# Fitting a minibinder to a MaoC-like protein

How can one small protein satisfy backbone hydrogen-bonding groups, greasy side chains and positive charges on a single surface? That is the problem posed by this site on a MaoC-like domain-containing protein from Aneurinibacillus.

Target: MQVGTELPPLEKPPITRMQLIKFAGASGDFNPIHTVESVAQEAALGGVIAHGMLIMGFAGQALATWVPRASIKKFGVRFSAITRPGDQITVRGQLTAKEETDEGTFIKIKLQAVDQKGEVKVKGMCEALLPRA

Starting 73-residue binder: HLDPWEFWLSQDEESNKLEIEIKGNPFNPEMARRFQENMRRKMSELFGGSRPPTIEMFLDLMIAFAEAAADEQ

The two are predicted to dock like this:
Amino acid sequence: MQVGTELPPLEKPPITRMQLIKFAGASGDFNPIHTVESVAQEAALGGVIAHGMLIMGFAGQALATWVPRASIKKFGVRFSAITRPGDQITVRGQLTAKEETDEGTFIKIKLQAVDQKGEVKVKGMCEALLPRA
Amino acid sequence: HLDPWEFWLSQDEESNKLEIEIKGNPFNPEMARRFQENMRRKMSELFGGSRPPTIEMFLDLMIAFAEAAADEQ
């Protein structure tokens, strides 16, 4: 695997309101902007929005298919656009650095969570140290 | 609408402890603080309070939350 390699994308089904209710229960994040339409409208959001951490969870799912979770040393995301019920997220990644070290193979990955219209919802990066083959 | 914000996880080199950093204003600062506290509490409950939290534990939780929220269409 070489620098510039595109990693296998993770495609998610469209987000539903029930999914946001389930995520609230699982995560404990009961901010009503995610589940109560009137509250989201009063907050000028135009309707309920997905939890940022749900989309970060999709990014985590994709990372787990690309590298061992135990190898990850750094993971960060920037939430740049709102995700809403009906959006269909694809997580895409690309290897941006690879260096052999005495402790193993150090890699960097950039990733994006992009909706069905091509709008980037999340940009992120991961640093991992893989054991030597 | 909402200002961009960042969420960062790193493993401290000396202590090997999980560091969580939130940059920007994700609606209000109180919600960001509560989220961090809730995640740390859940990691303690699920993985034992005597074990220091790790990126792997945090990722396991995030993935588990996303999987528990999966809706079949």

All structures and binding effects here are computed predictions, not laboratory measurements. Each mutant is built on and compared with the working design, the best so far, and only an improvement is carried forward. Swaps always name binder residues.

## I55Y and M62T

In the binder's second helix, I55 touches target I72 and K73, while M62 meets target M53 and M56. What is the predicted impact of I55Y with M62T?

Prediction: Binding strength decreases sharply. Y55 keeps only target I72, and T62 just grazes target M53 and G57. Lost nonpolar contact is a likely cause, though either swap could be responsible.

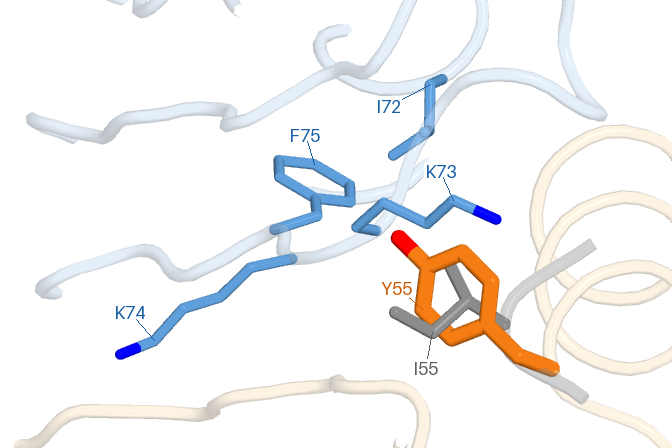
I55Y beside target I72, K73, K74 and F75, with the old side chain gray, the new one orange and target residues blue. Each close-up shows one of several predicted models, with close polar atoms joined by dashes; a bond that most other predictions lack is treated as absent in the text.

## W5F

On the binder's strand, W5 rests against target F79 and shares a backbone hydrogen bond with it. Judge W5F: does predicted binding drop?

Prediction: Yes, it drops. F5 keeps both interactions, so the contacts do not explain the loss. Tryptophan's broader ring may matter.

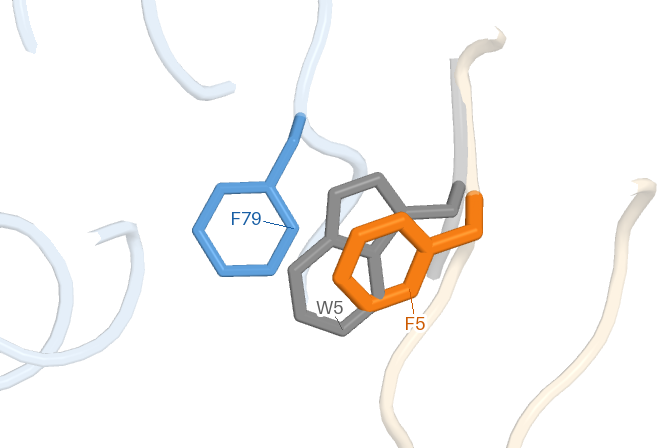
W5F beside target F79.

## M62A

Binder M62 lies against target M53 and M56. Is M62A expected to bind better, worse or the same?

Prediction: Worse. A62 loses both methionines and only brushes target G57. A methyl group is probably too short to fill this space.

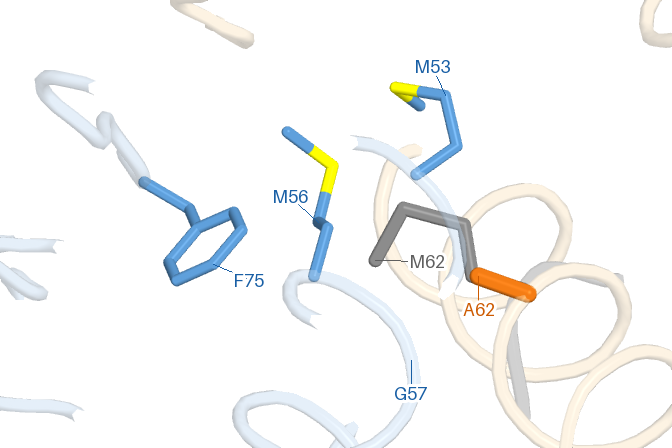
M62A with target M53, M56, G57 and F75.

## D71N

Near the binder's end, D71 hydrogen-bonds to target T16 and forms a salt bridge with target K22. Is D71N a stronger binder in the model?

Prediction: No, it binds about as well. N71 keeps the hydrogen bond but loses the salt bridge, suggesting that this charge pair adds little.

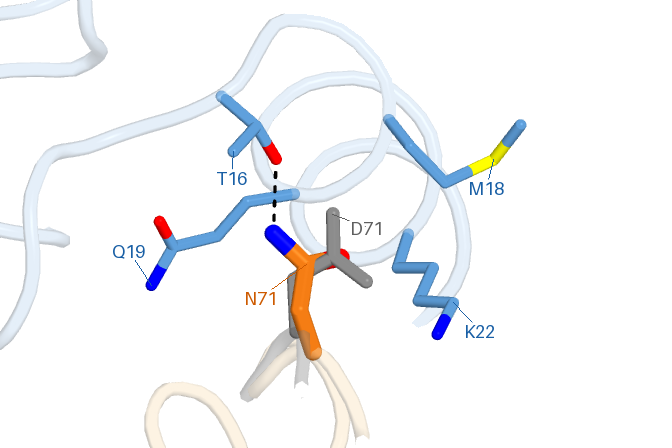
D71N near target T16, M18, Q19 and K22.

## F7Q and Q11M

Binder F7 touches target M53 and M56 and pairs with the backbone of target V77. Binder Q11 pairs likewise with target K73. How do F7Q and Q11M affect predicted binding?

Prediction: Binding strength decreases. The strand shifts register, pairing Q7 with target F79 and M11 with target F75, and binder W5 loses its backbone bond. Removing an aromatic anchor may allow the slip, but neither swap is tested alone.

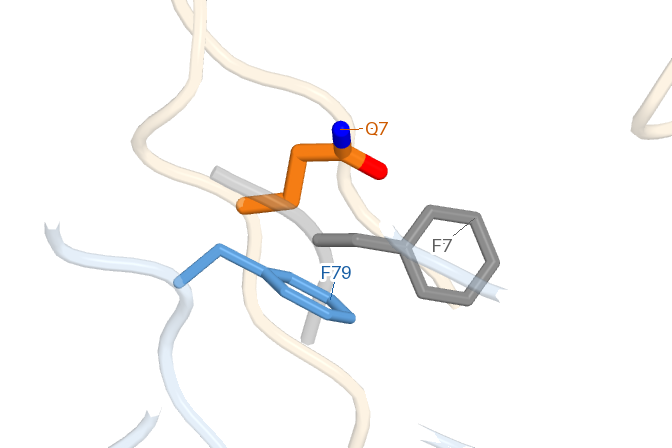
F7Q near target F79, with the old binder laid onto the new pose.

## F7W

The ring of binder F7 sits against target M53 and M56. Does modelled binding drop with F7W?

Prediction: Yes, it drops. W7 retains these contacts and also leans on target V77 and F79. That does not explain the decline, though the larger ring may fit less comfortably.

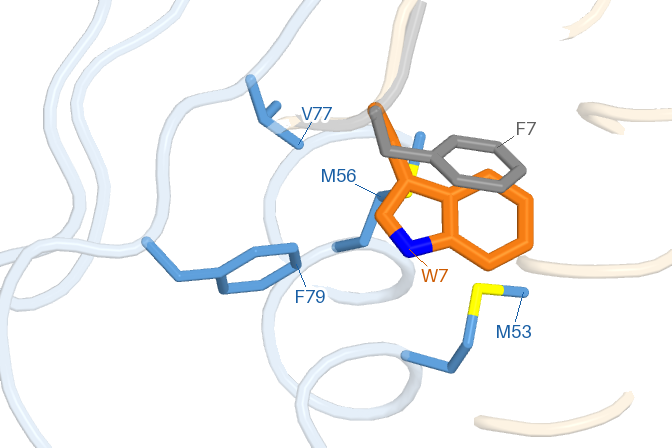
F7W among target M53, M56, V77 and F79.

## S10E and E56R

Binder S10, on the strand, touches target K74, while E56, in the second helix, touches target R69 and A70. With S10E and E56R, is predicted binding better, worse or the same?

Prediction: About the same. Both new residues keep those neighbors, and E10 gains no salt bridge. Charge may matter little here, or the effects may cancel.

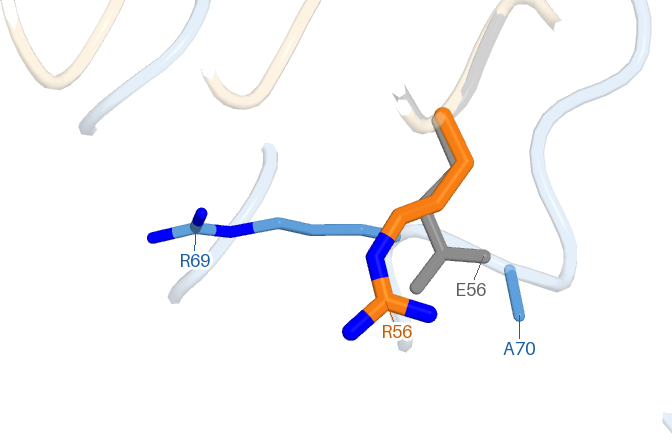
E56R beside target R69 and A70.

## A66V

In the binder's second helix, A66 faces target G57 and F58. Is A66V predicted to be a stronger binder?

Prediction: Yes, stronger. V66 keeps both contacts and reaches target Q61. Glycine has no side chain, so valine probably fills spare room over the target helix. A66V joins the working design.

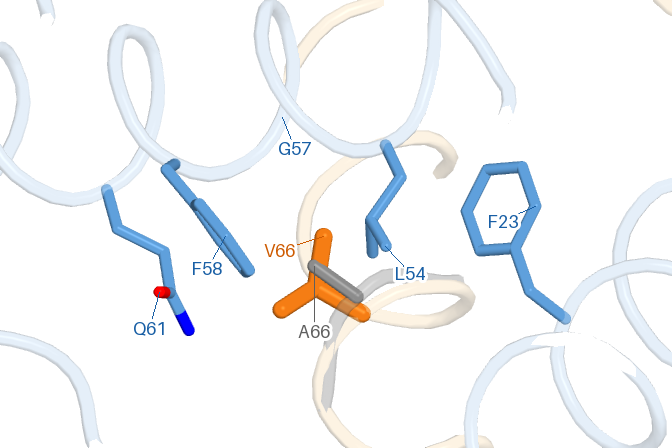
A66V among target F23, L54, G57, F58 and Q61.

## F7Y and V66P

Binder F7 meets target M53 and M56, and V66 meets target G57, F58 and Q61. What is the computed impact of F7Y with V66P?

Prediction: Binding strength decreases. Y7 keeps its partners, while P66 trades target Q61 for L54. Proline may strain the helix, or tyrosine's hydroxyl may sit poorly in greasy surroundings.

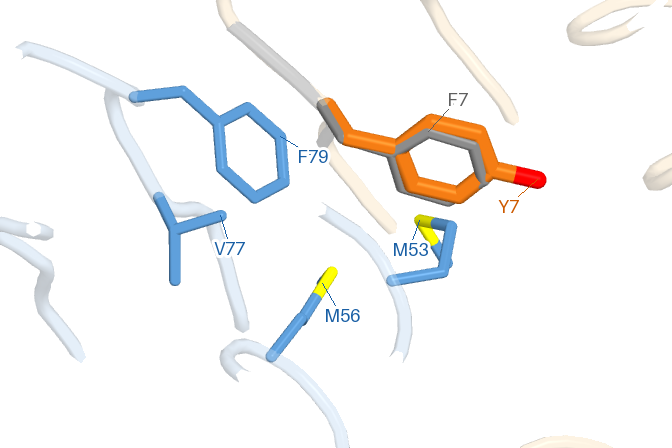
F7Y among target M53, M56, V77 and F79.

## L2W and E45R

In the binder's opening loop, L2 touches target I82. E45, in its first helix, has no lasting target contact. Judge L2W with E45R: does predicted binding drop?

Prediction: No, it climbs. W2 spreads across target F79, S80, A81 and I82, while R45 still lacks a regular partner. The broad ring is a plausible cause, although its effect is not isolated. Both swaps enter the working design.

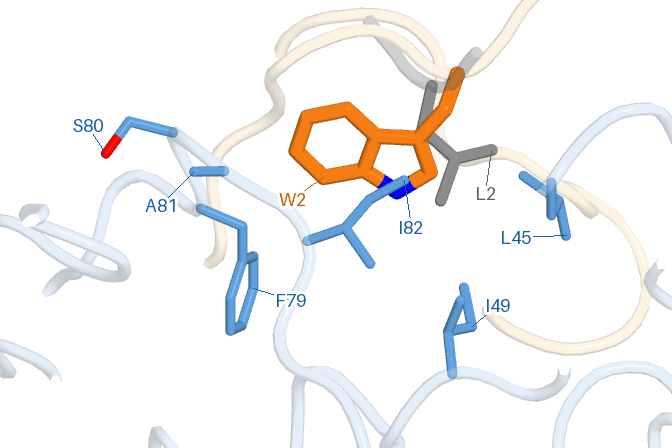
L2W with target L45, I49 and F79 through I82.

## W5Y and K42Q

Binder W5 lies against target F79, and K42, in the first helix, skims target A26. Is the W5Y and K42Q mutant expected to bind better, worse or the same?

Prediction: Worse. Y5 preserves its contact and backbone bond, Q42 has no consistent partner, and binder F27 and M31 lose some contact. Taken with W5F, this suggests a preference for tryptophan, though K42Q may contribute.

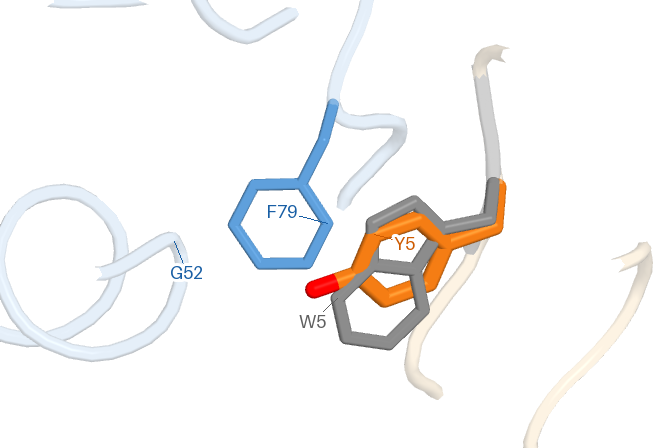
W5Y near target G52 and F79.

## W2V and W8T

Binder W2 covers target F79 through I82, and W8, on the strand, touches target K74, G76 and M125. Do W2V and W8T give a stronger predicted binder?

Prediction: No, a weaker one. V2 retains only target I82, and T8 loses target M125. Both smaller side chains probably bury less surface.

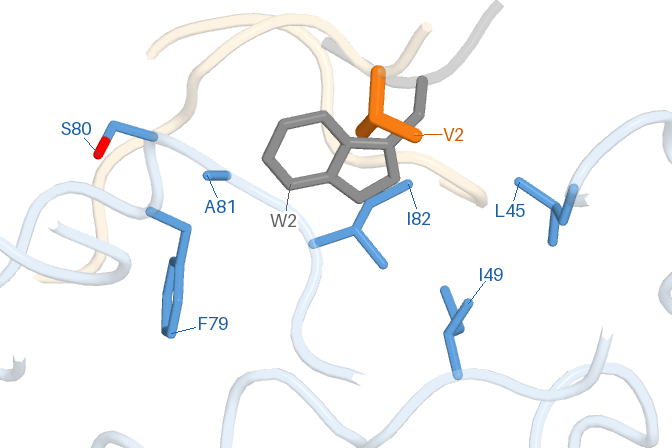
W2V with target L45, I49 and F79 through I82.

## L9Y and I55R

On the binder's strand, L9 touches target M56 and pairs with the backbone of target F75. Binder I55 meets target I72 and K73. How do L9Y and I55R affect modelled binding?

Prediction: Binding strength decreases sharply. Y9 adds contact with target F75. R55 hydrogen-bonds to the backbone of target I72 but brings positive charge close to target K73, which loses its backbone bond to binder Q11. Repulsion, crowding by tyrosine or both may loosen this end of the strand.

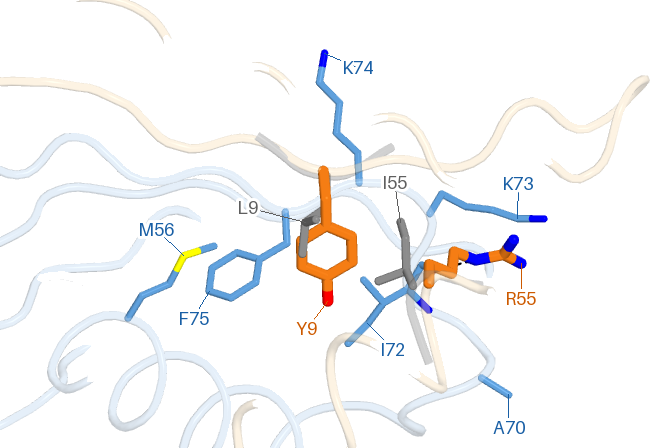
L9Y and I55R with target M56, A70 and I72 through F75.

## I55L and F65L

Along the binder's second helix, I55 touches target I72 and K73, and F65 touches target F23, A26 and S27. Does predicted binding drop with I55L and F65L?

Prediction: No, it holds about steady. L55 adds target K74, while L65 gives up target F23. Both positions stay hydrophobic, which may be enough.

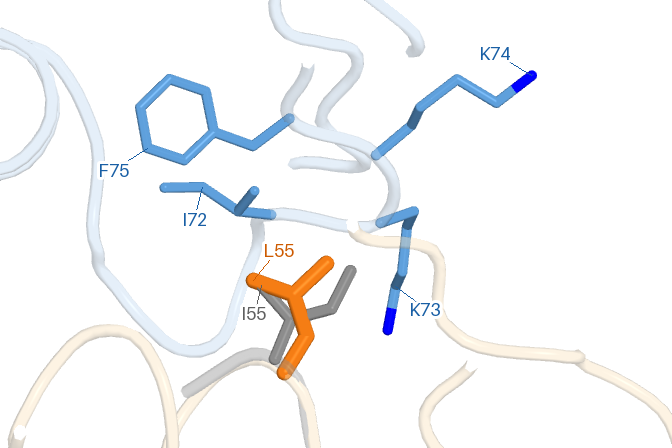
I55L beside target I72 through F75.

## A68R

Late in the binder's second helix, A68 lightly brushes target K22 and A26. Is A68R predicted to bind better, worse or the same?

Prediction: About the same. R68 settles against target A26, but its charge finds no partner, which may limit any benefit.

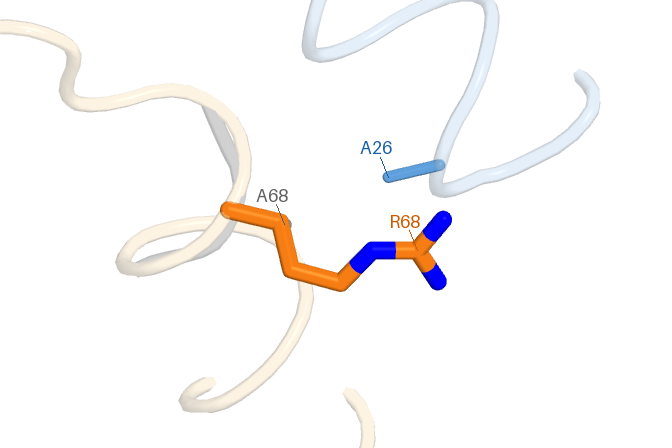
A68R beside target A26.

## L59I and D60S

In the same helix, binder L59 touches target G60, R69 and F75, and D60 forms a salt bridge with target R69. Do L59I and D60S strengthen predicted binding?

Prediction: No, the mutant binds about as well. I59 contacts target I72 and F75, and S60 hydrogen-bonds to target R69. These interactions plausibly replace those lost.

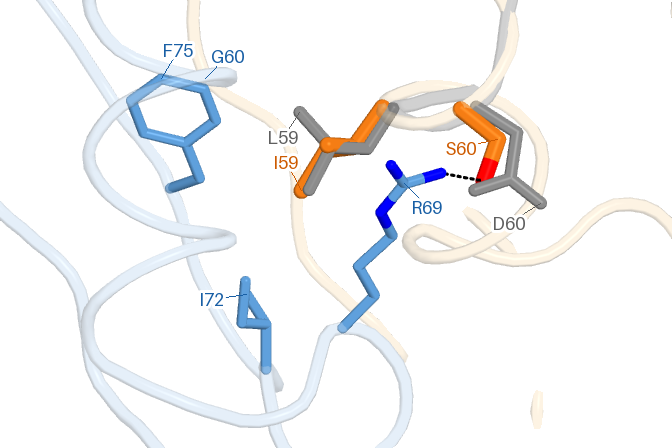
L59I and D60S with target G60, R69, I72 and F75.

## L9I and I63M

Binder L9 reaches target M56, while I63, in the second helix, meets target G60, Q61 and R69. What is the expected impact of L9I with I63M?

Prediction: Binding strength decreases. I9 keeps its backbone bond but trades contact with target M56 for F75, and M63 adds target A64. The lost contact or methionine's greater flexibility could be the cost.

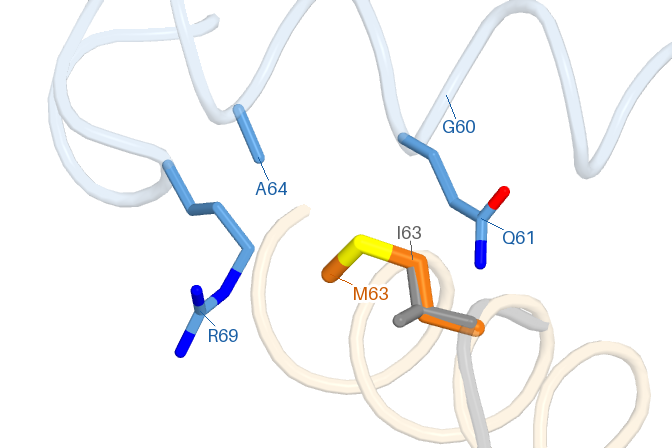
I63M among target G60, Q61, A64 and R69.

## What this target wants

The best design carries L2W, E45R and A66V. It is predicted to bind far better than the start, with a confidently modelled interface.

Final binder: HWDPWEFWLSQDEESNKLEIEIKGNPFNPEMARRFQENMRRKMSRLFGGSRPPTIEMFLDLMIAFVEAAADEQ

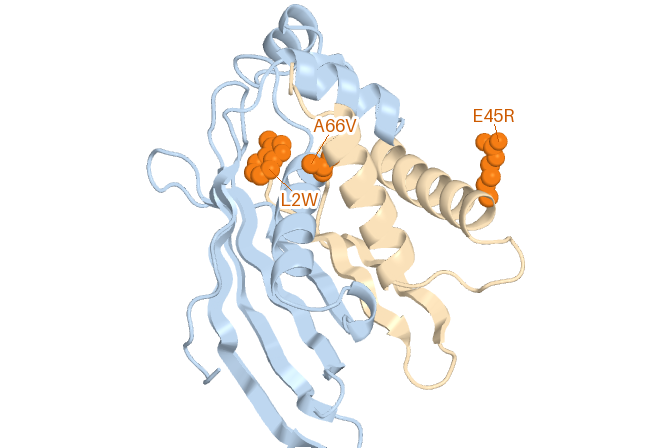
The final complex, with the target pale blue, the binder pale orange and side chains that differ from the start as orange spheres.

The predictions favor a binder strand whose positions 5, 7, 9 and 11 pair with the backbones of target F79, V77, F75 and K73. They prefer tryptophan at 5 and phenylalanine at 7. Paired swaps also support, less directly, tryptophan at 2 and 8 and leucine at 9.

On the binder's second helix, they favor a long nonpolar side chain at 62 against target M53 and M56, valine at 66 over target G57, and probably an aliphatic residue at 55. The salt bridges from binder positions 60 and 71 appear dispensable.

The predictions argue against shortening binder M62, shrinking W5 or enlarging F7. On the weaker evidence of paired swaps, they also discourage polar groups at 7, tyrosine or arginine at 55, and proline at 66.